The target is a DUF192 domain-containing protein from a Clostridiales bacterium.

Target sequence: MNIPREPLARALTENDEVLFNRVIIAHSFWQKLFGLLPYPPLQPGEAMLLPYTRRVHTFGMRFHIDVGYLDKEGRLLYVETLPPQRLGSFLRAAAHVLEAPKGSLENLPPRSRILFAPLQGETTPRETKSQTGSGVASR

Starting minibinder sequence: MKYIRLRLSPENIREMLRYIAELVAEDPSVTAEIRRTPDGRGYRAYFHDSETGMELLLELPAEEQ

All structures and binding outcomes described here come from computation, and none has been measured.

The first variant puts histidine in place of Leu6, on the binder's first strand, and tryptophan in place of Glu22, on its helix. The pair is predicted to impair binding, so the starting design remains the current lead. Leu6 rests against the target's Leu37, whereas histidine only grazes target residues Phe59 and Gly60, and tryptophan finds no lasting partner. A lost hydrophobic contact may explain the result, although either replacement could be responsible.

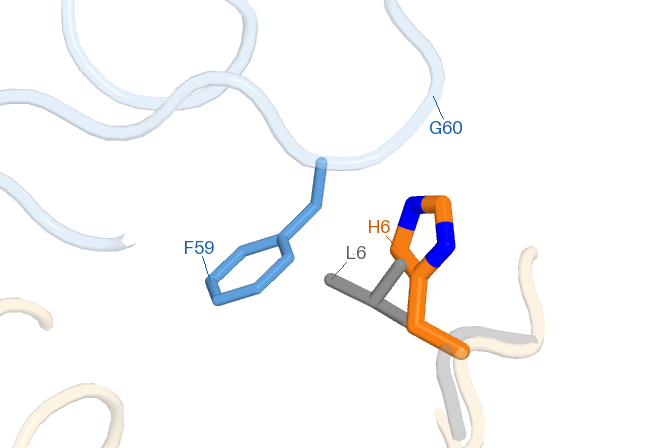
Histidine (orange) in place of Leu6 (gray), with the target's Phe59 and Gly60 in blue and the old binder laid onto the new pose. Throughout, dashed lines are the polar contacts of just the one model drawn; the discussion ignores those that don't recur across predictions.

With arginine in place of Met16, on the helix, the binder is expected to show a large loss in affinity relative to the current lead. Methionine lies against the target's His57 and Phe59, while the variant cannot be placed on the target with confidence. Presumably a site that suits a flexible, nonpolar chain cannot accommodate a longer, charged one. Methionine stays.

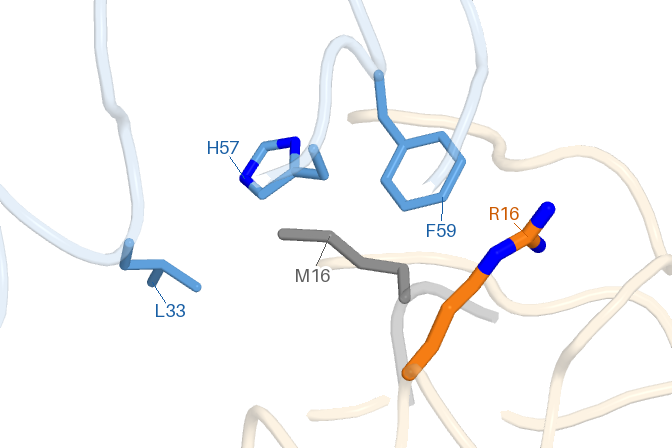
Arginine in place of Met16, with the target's Leu33, His57 and Phe59.

Serine in place of Leu6 and valine in place of Phe47, on the third strand, leave the binder's predicted hold far looser than that of the current lead. Phe47 spans the target's Phe29, Trp30 and Leu33, and Leu6 meets the target's Leu37. No reliable complex emerges for the variant, which is dropped. Shrinking both side chains probably removes too much nonpolar surface.

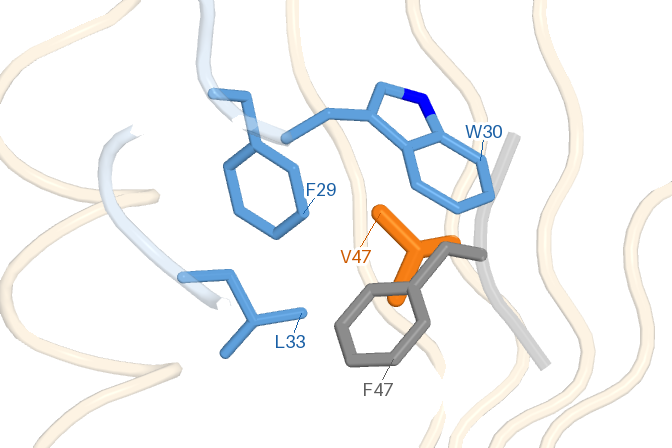
Valine in place of Phe47, with the target's Phe29, Trp30 and Leu33.

With phenylalanine in place of Asp27, in the loop after the binder's helix, computed affinity increases greatly. Aspartate only brushes the target's Phe29, but the new ring settles against that residue and the target's Ser28 and Lys32. The likely advantage is that a ring can cover both an aromatic neighbor and the hydrocarbon stem of a lysine, whereas a carboxylate is costly to withdraw from water. This variant becomes the current lead.

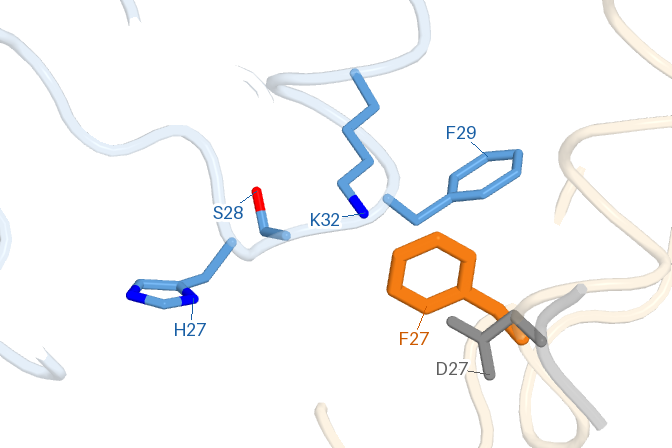
Phenylalanine in place of Asp27, with the target's His27, Ser28, Phe29 and Lys32.

Once it has phenylalanine in place of Tyr19, on the helix, and isoleucine in place of Leu58, on the fourth strand, the binder is predicted to bind more loosely than the current lead. Tyr19 forms a hydrogen bond to the backbone of the target's Lys32 and touches its Leu33, Val56, His57 and Leu87. Phenylalanine loses that bond and meets only the target's Arg55 and His57, while Ile58 reaches the target's Leu33. The missing hydroxyl is a plausible cause, though it is not tested alone. Neither replacement is kept.

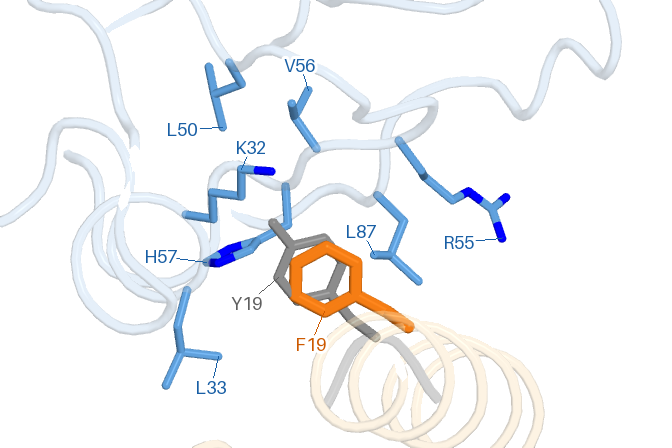
Phenylalanine in place of Tyr19, with target residues including Lys32, Arg55, His57 and Leu87.

Given valine in place of Ile4, on the first strand, and tyrosine in place of Asn12, on the helix, the modelled binder holds on less tightly than the current lead does. Valine preserves the contact with the target's Phe34. Tyrosine keeps the target's Phe59 and adds its Leu87, but gives up the asparagine's hydrogen bond to the target backbone at Gln85. Extra bulk may be a poor exchange for that bond, and the pair is set aside.

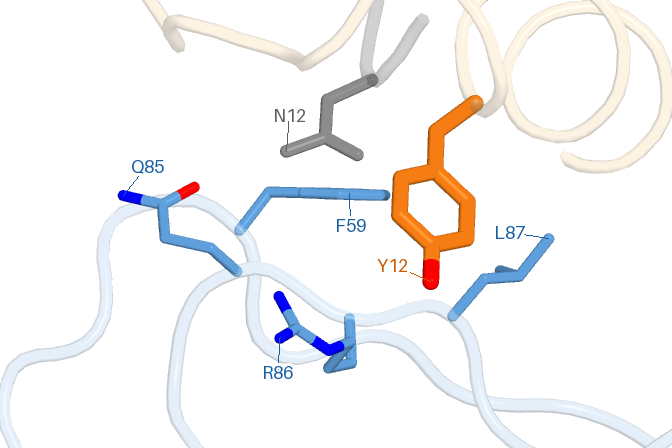
Tyrosine in place of Asn12, with the target's Phe59, Gln85, Arg86 and Leu87.

Leucine in place of Phe47 is predicted to impair binding relative to the current lead. It still touches the target's Phe29 and Trp30 but no longer reaches its Leu33. Because this replacement comes alone, it suggests that hydrophobicity is not enough here and that the breadth of the ring matters. Phenylalanine is retained.

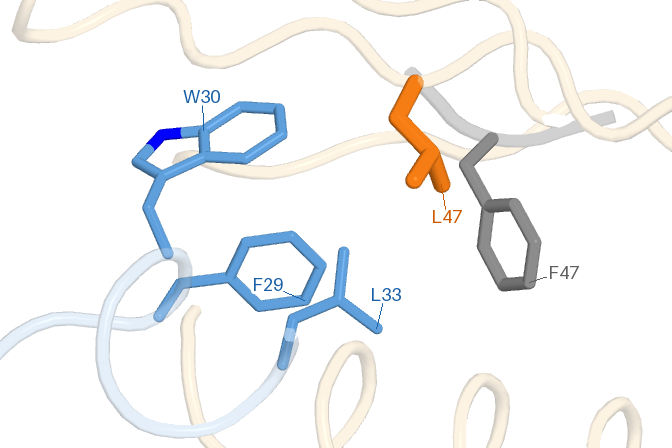
Leucine in place of Phe47, with the target's Phe29, Trp30 and Leu33.

With isoleucine in place of Met16 and leucine in place of Phe27, the binder shows a steep loss in predicted affinity, and the current lead stands. Isoleucine keeps the target's Phe59 but loses its His57. Leucine keeps the target's Phe29 but loses its Ser28 and Lys32. Both new side chains are nonpolar, so shape and reach are the likely issues, in unknown shares.

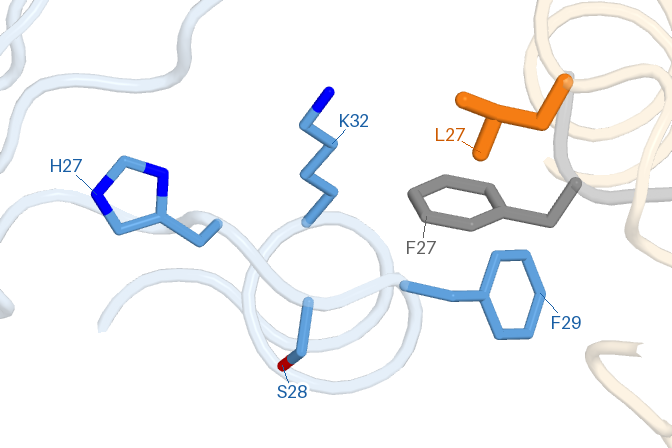
Leucine in place of Phe27, with the target's His27, Ser28, Phe29 and Lys32.

Leucine in place of Phe27, now with histidine in place of Phe47, leaves the computed hold looser than that of the current lead. Leucine again meets only the target's Phe29, and the smaller, more polar ring of histidine loses the target's Trp30. A new salt bridge between the binder's Glu22 and the target's Arg55 apparently cannot offset the reduced packing. The variant is discarded.

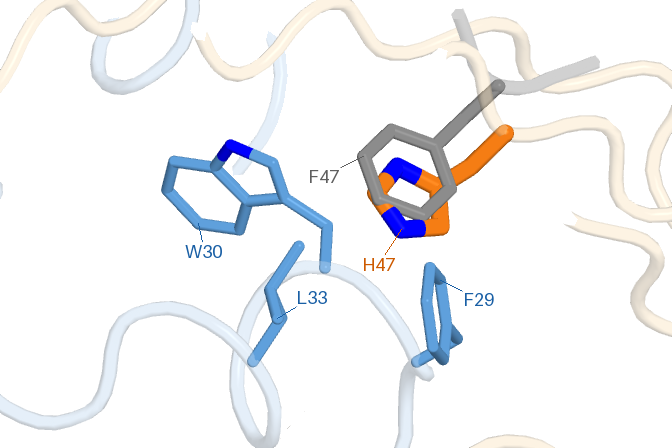
Histidine in place of Phe47, with the target's Phe29, Trp30 and Leu33.

When the first strand carries valine in place of Ile4 and histidine in place of Arg7, affinity is expected to increase. Valine touches the target's Phe34 as isoleucine does, and neither residue at position 7 has a stable target partner. The binder's Tyr19 regains a contact with the target's Arg55, but the contacts offer no clear explanation, and neither replacement can be credited alone. Both pass into the current lead.

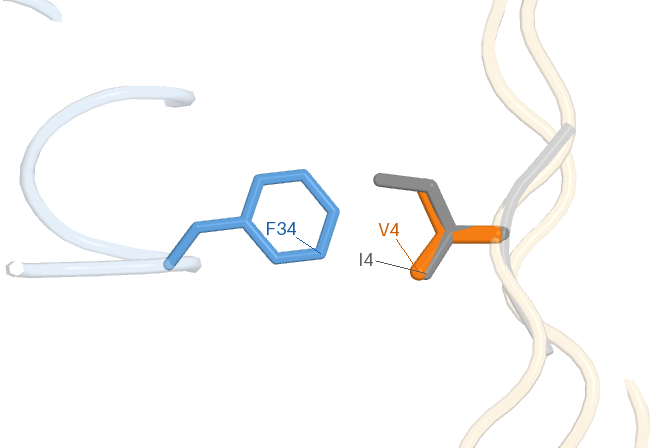
Valine in place of Ile4, with the target's Phe34.

Once it takes tyrosine in place of Phe47 and proline in place of Leu56, on the fourth strand, the binder is modelled as binding far more loosely. Tyrosine keeps the target's Phe29 and Leu33, while position 56 shifts from the target's Phe34 to its Trp30. Proline lacks a backbone amide hydrogen and may disturb the sheet, though the added hydroxyl could also contribute. The current lead is unchanged.

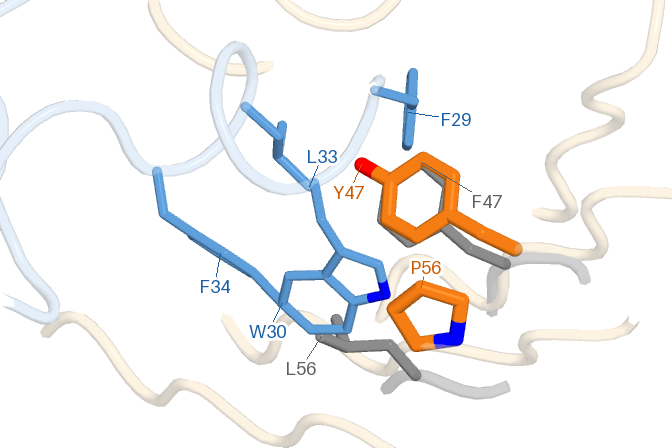
Tyrosine in place of Phe47 and proline in place of Leu56, with the target's Phe29, Trp30, Leu33 and Phe34.

With tryptophan in place of both Leu23 and Glu26, on the helix, the binder is expected to hold on much less tightly than the current lead does. Leu23 nestles among the target's Phe29, Lys32 and Leu33, while Glu26 merely skims the target's Lys32 and Tyr52. The variant's binding geometry is uncertain, so crowding by the bulky indole rings is only an inference. Neither is carried forward.

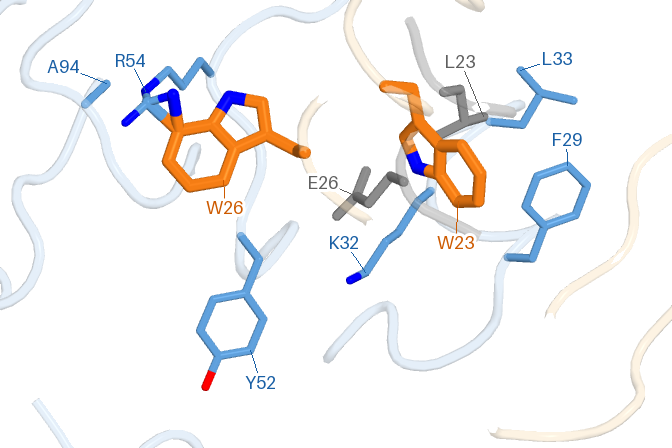
Tryptophan in place of Leu23 and Glu26, with target residues including Phe29, Lys32, Leu33 and Tyr52.

Arginine in place of Tyr3, on the first strand, together with aspartate in place of Glu15, on the helix, is predicted to improve binding. Position 3 makes no persistent target contact before or after, and the shorter acid lies against the target's Phe59 and Leu87 just as glutamate does. The contacts therefore leave the gain unexplained. The variant becomes the current lead.

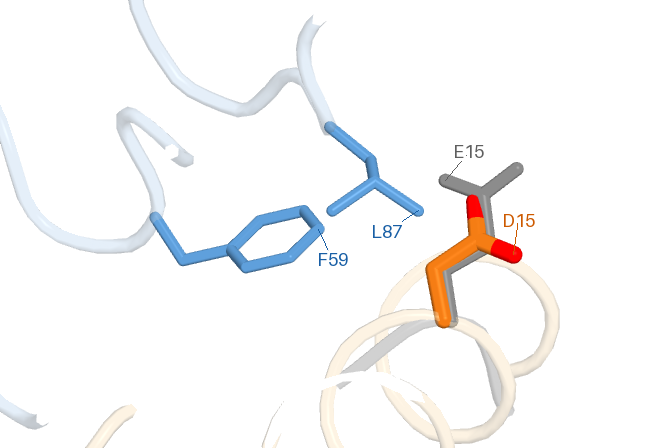
Aspartate in place of Glu15, with the target's Phe59 and Leu87.

With phenylalanine in place of Asp15 and tryptophan in place of Leu56, the binder shows a large loss in computed affinity. In the current lead, which is retained, Asp15 meets the target's Phe59 and Leu87, and Leu56 meets the target's Trp30 and Phe34. The variant yields no trustworthy arrangement. Although both sites offer aromatic partners, one or both may lack room for a large ring.

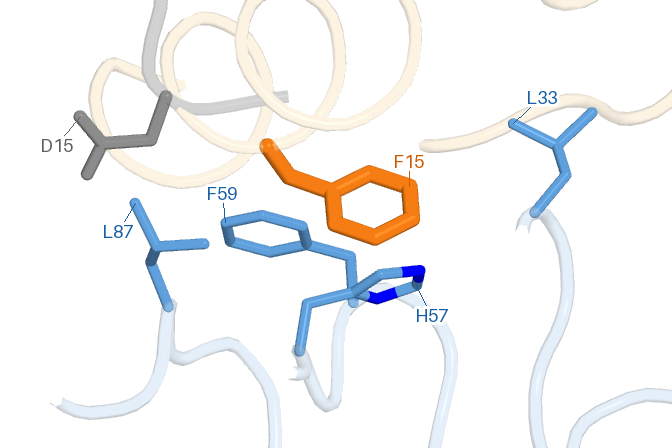
Phenylalanine in place of Asp15, with the variant laid onto the earlier design's pose beside the target's Leu33, His57, Phe59 and Leu87.

Alanine in place of Phe47 leaves the predicted hold looser than that of the current lead. The methyl group still touches the target's Trp30, but the contacts with its Phe29 and Leu33 disappear. As with leucine here, a smaller side chain seems unable to cover this face of the target helix, and phenylalanine stays.

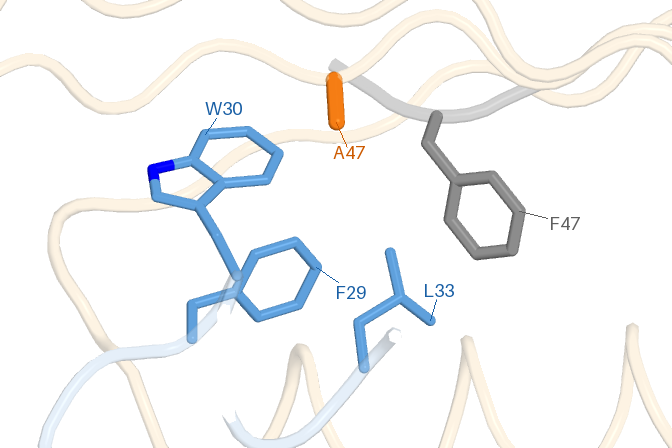
Alanine in place of Phe47, with the target's Phe29, Trp30 and Leu33.

With tryptophan in place of Ile20, on the helix, and valine in place of Leu56, affinity is expected to fall sharply. Position 20 still only grazes the target's Leu33, and valine keeps the target's Trp30 and Phe34. Elsewhere, the binder's Val4, Leu6 and Asp15 part from the target's Phe34, Leu37 and Phe59, respectively. This suggests a shifted fit, for which new salt bridges to the target's Arg55 and Lys32 do not compensate. The current lead stands.

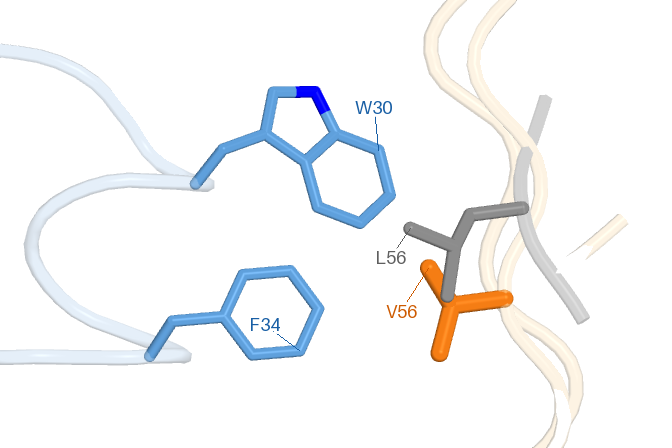
Valine in place of Leu56, with the target's Trp30 and Phe34.

Once it has methionine in place of Leu8, in a loop, and tyrosine in place of Asp49, on the third strand, the binder is predicted to bind far more loosely than the current lead. Methionine keeps the contact with the target's Phe59, while tyrosine loses the aspartate's glancing contact with the target's Trp30. The binder's Leu6 now touches Phe59, but its Asp15 and Met16 no longer do. Disturbed packing around that target ring may account for the loss, and the pair is dropped.

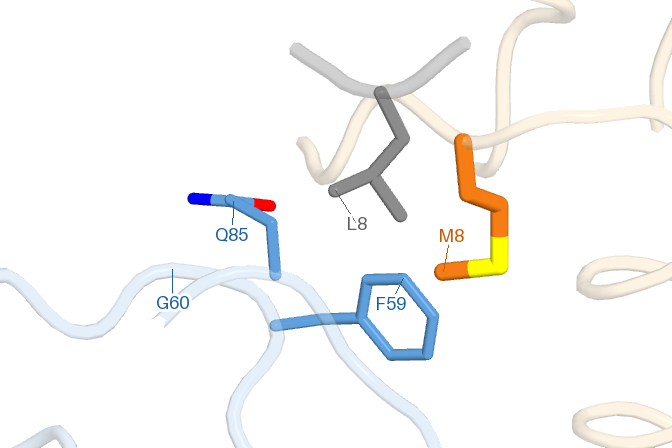
Methionine in place of Leu8, with the target's Phe59, Gly60 and Gln85.

The best design overall has arginine in place of Tyr3, valine in place of Ile4, histidine in place of Arg7, aspartate in place of Glu15 and phenylalanine in place of Asp27. It is predicted to bind far better than the starting design, and its interface is modelled with confidence.

Final sequence: MKRVRLHLSPENIRDMLRYIAELVAEFPSVTAEIRRTPDGRGYRAYFHDSETGMELLLELPAEEQ

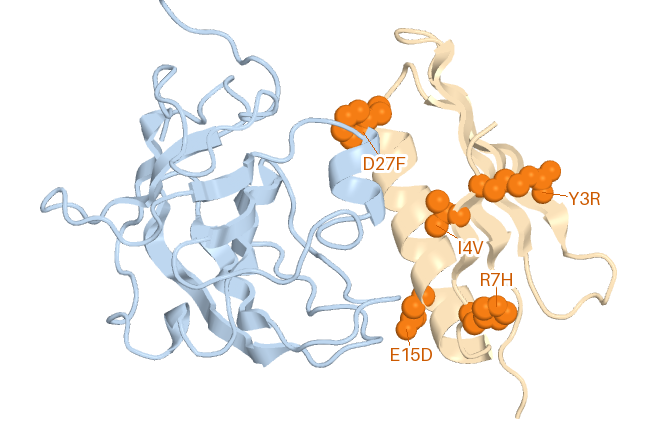
The whole final complex, with the target in pale blue, the binder in pale orange and the side chains that differ from the start as orange spheres.

The predictions favor a binder that covers the target's helical Phe29, Trp30, Leu33 and Phe34 with closely fitting nonpolar side chains. The clearest evidence supports phenylalanine at binder positions 27 and 47, with Leu23, Leu56 and Val4 providing aliphatic packing on the same patch. Around the target's His57, Phe59 and Leu87, the favored binder has a flexible methionine at 16 and leucine at 8, together with Tyr19 and Asn12 to form hydrogen bonds with the target backbone. Apart from positions 16, 27 and 47, these preferences rest on paired replacements and are less certain, as is the value of Arg3, His7 and Asp15.

The predictions argue against arginine at binder position 16 and smaller side chains at 27 or 47. More tentatively, they disfavor polar replacements for Leu6, proline in the fourth strand, and bulky rings at 15, 20, 23 or 56. In these models, new salt bridges do not rescue variants that give up nonpolar packing.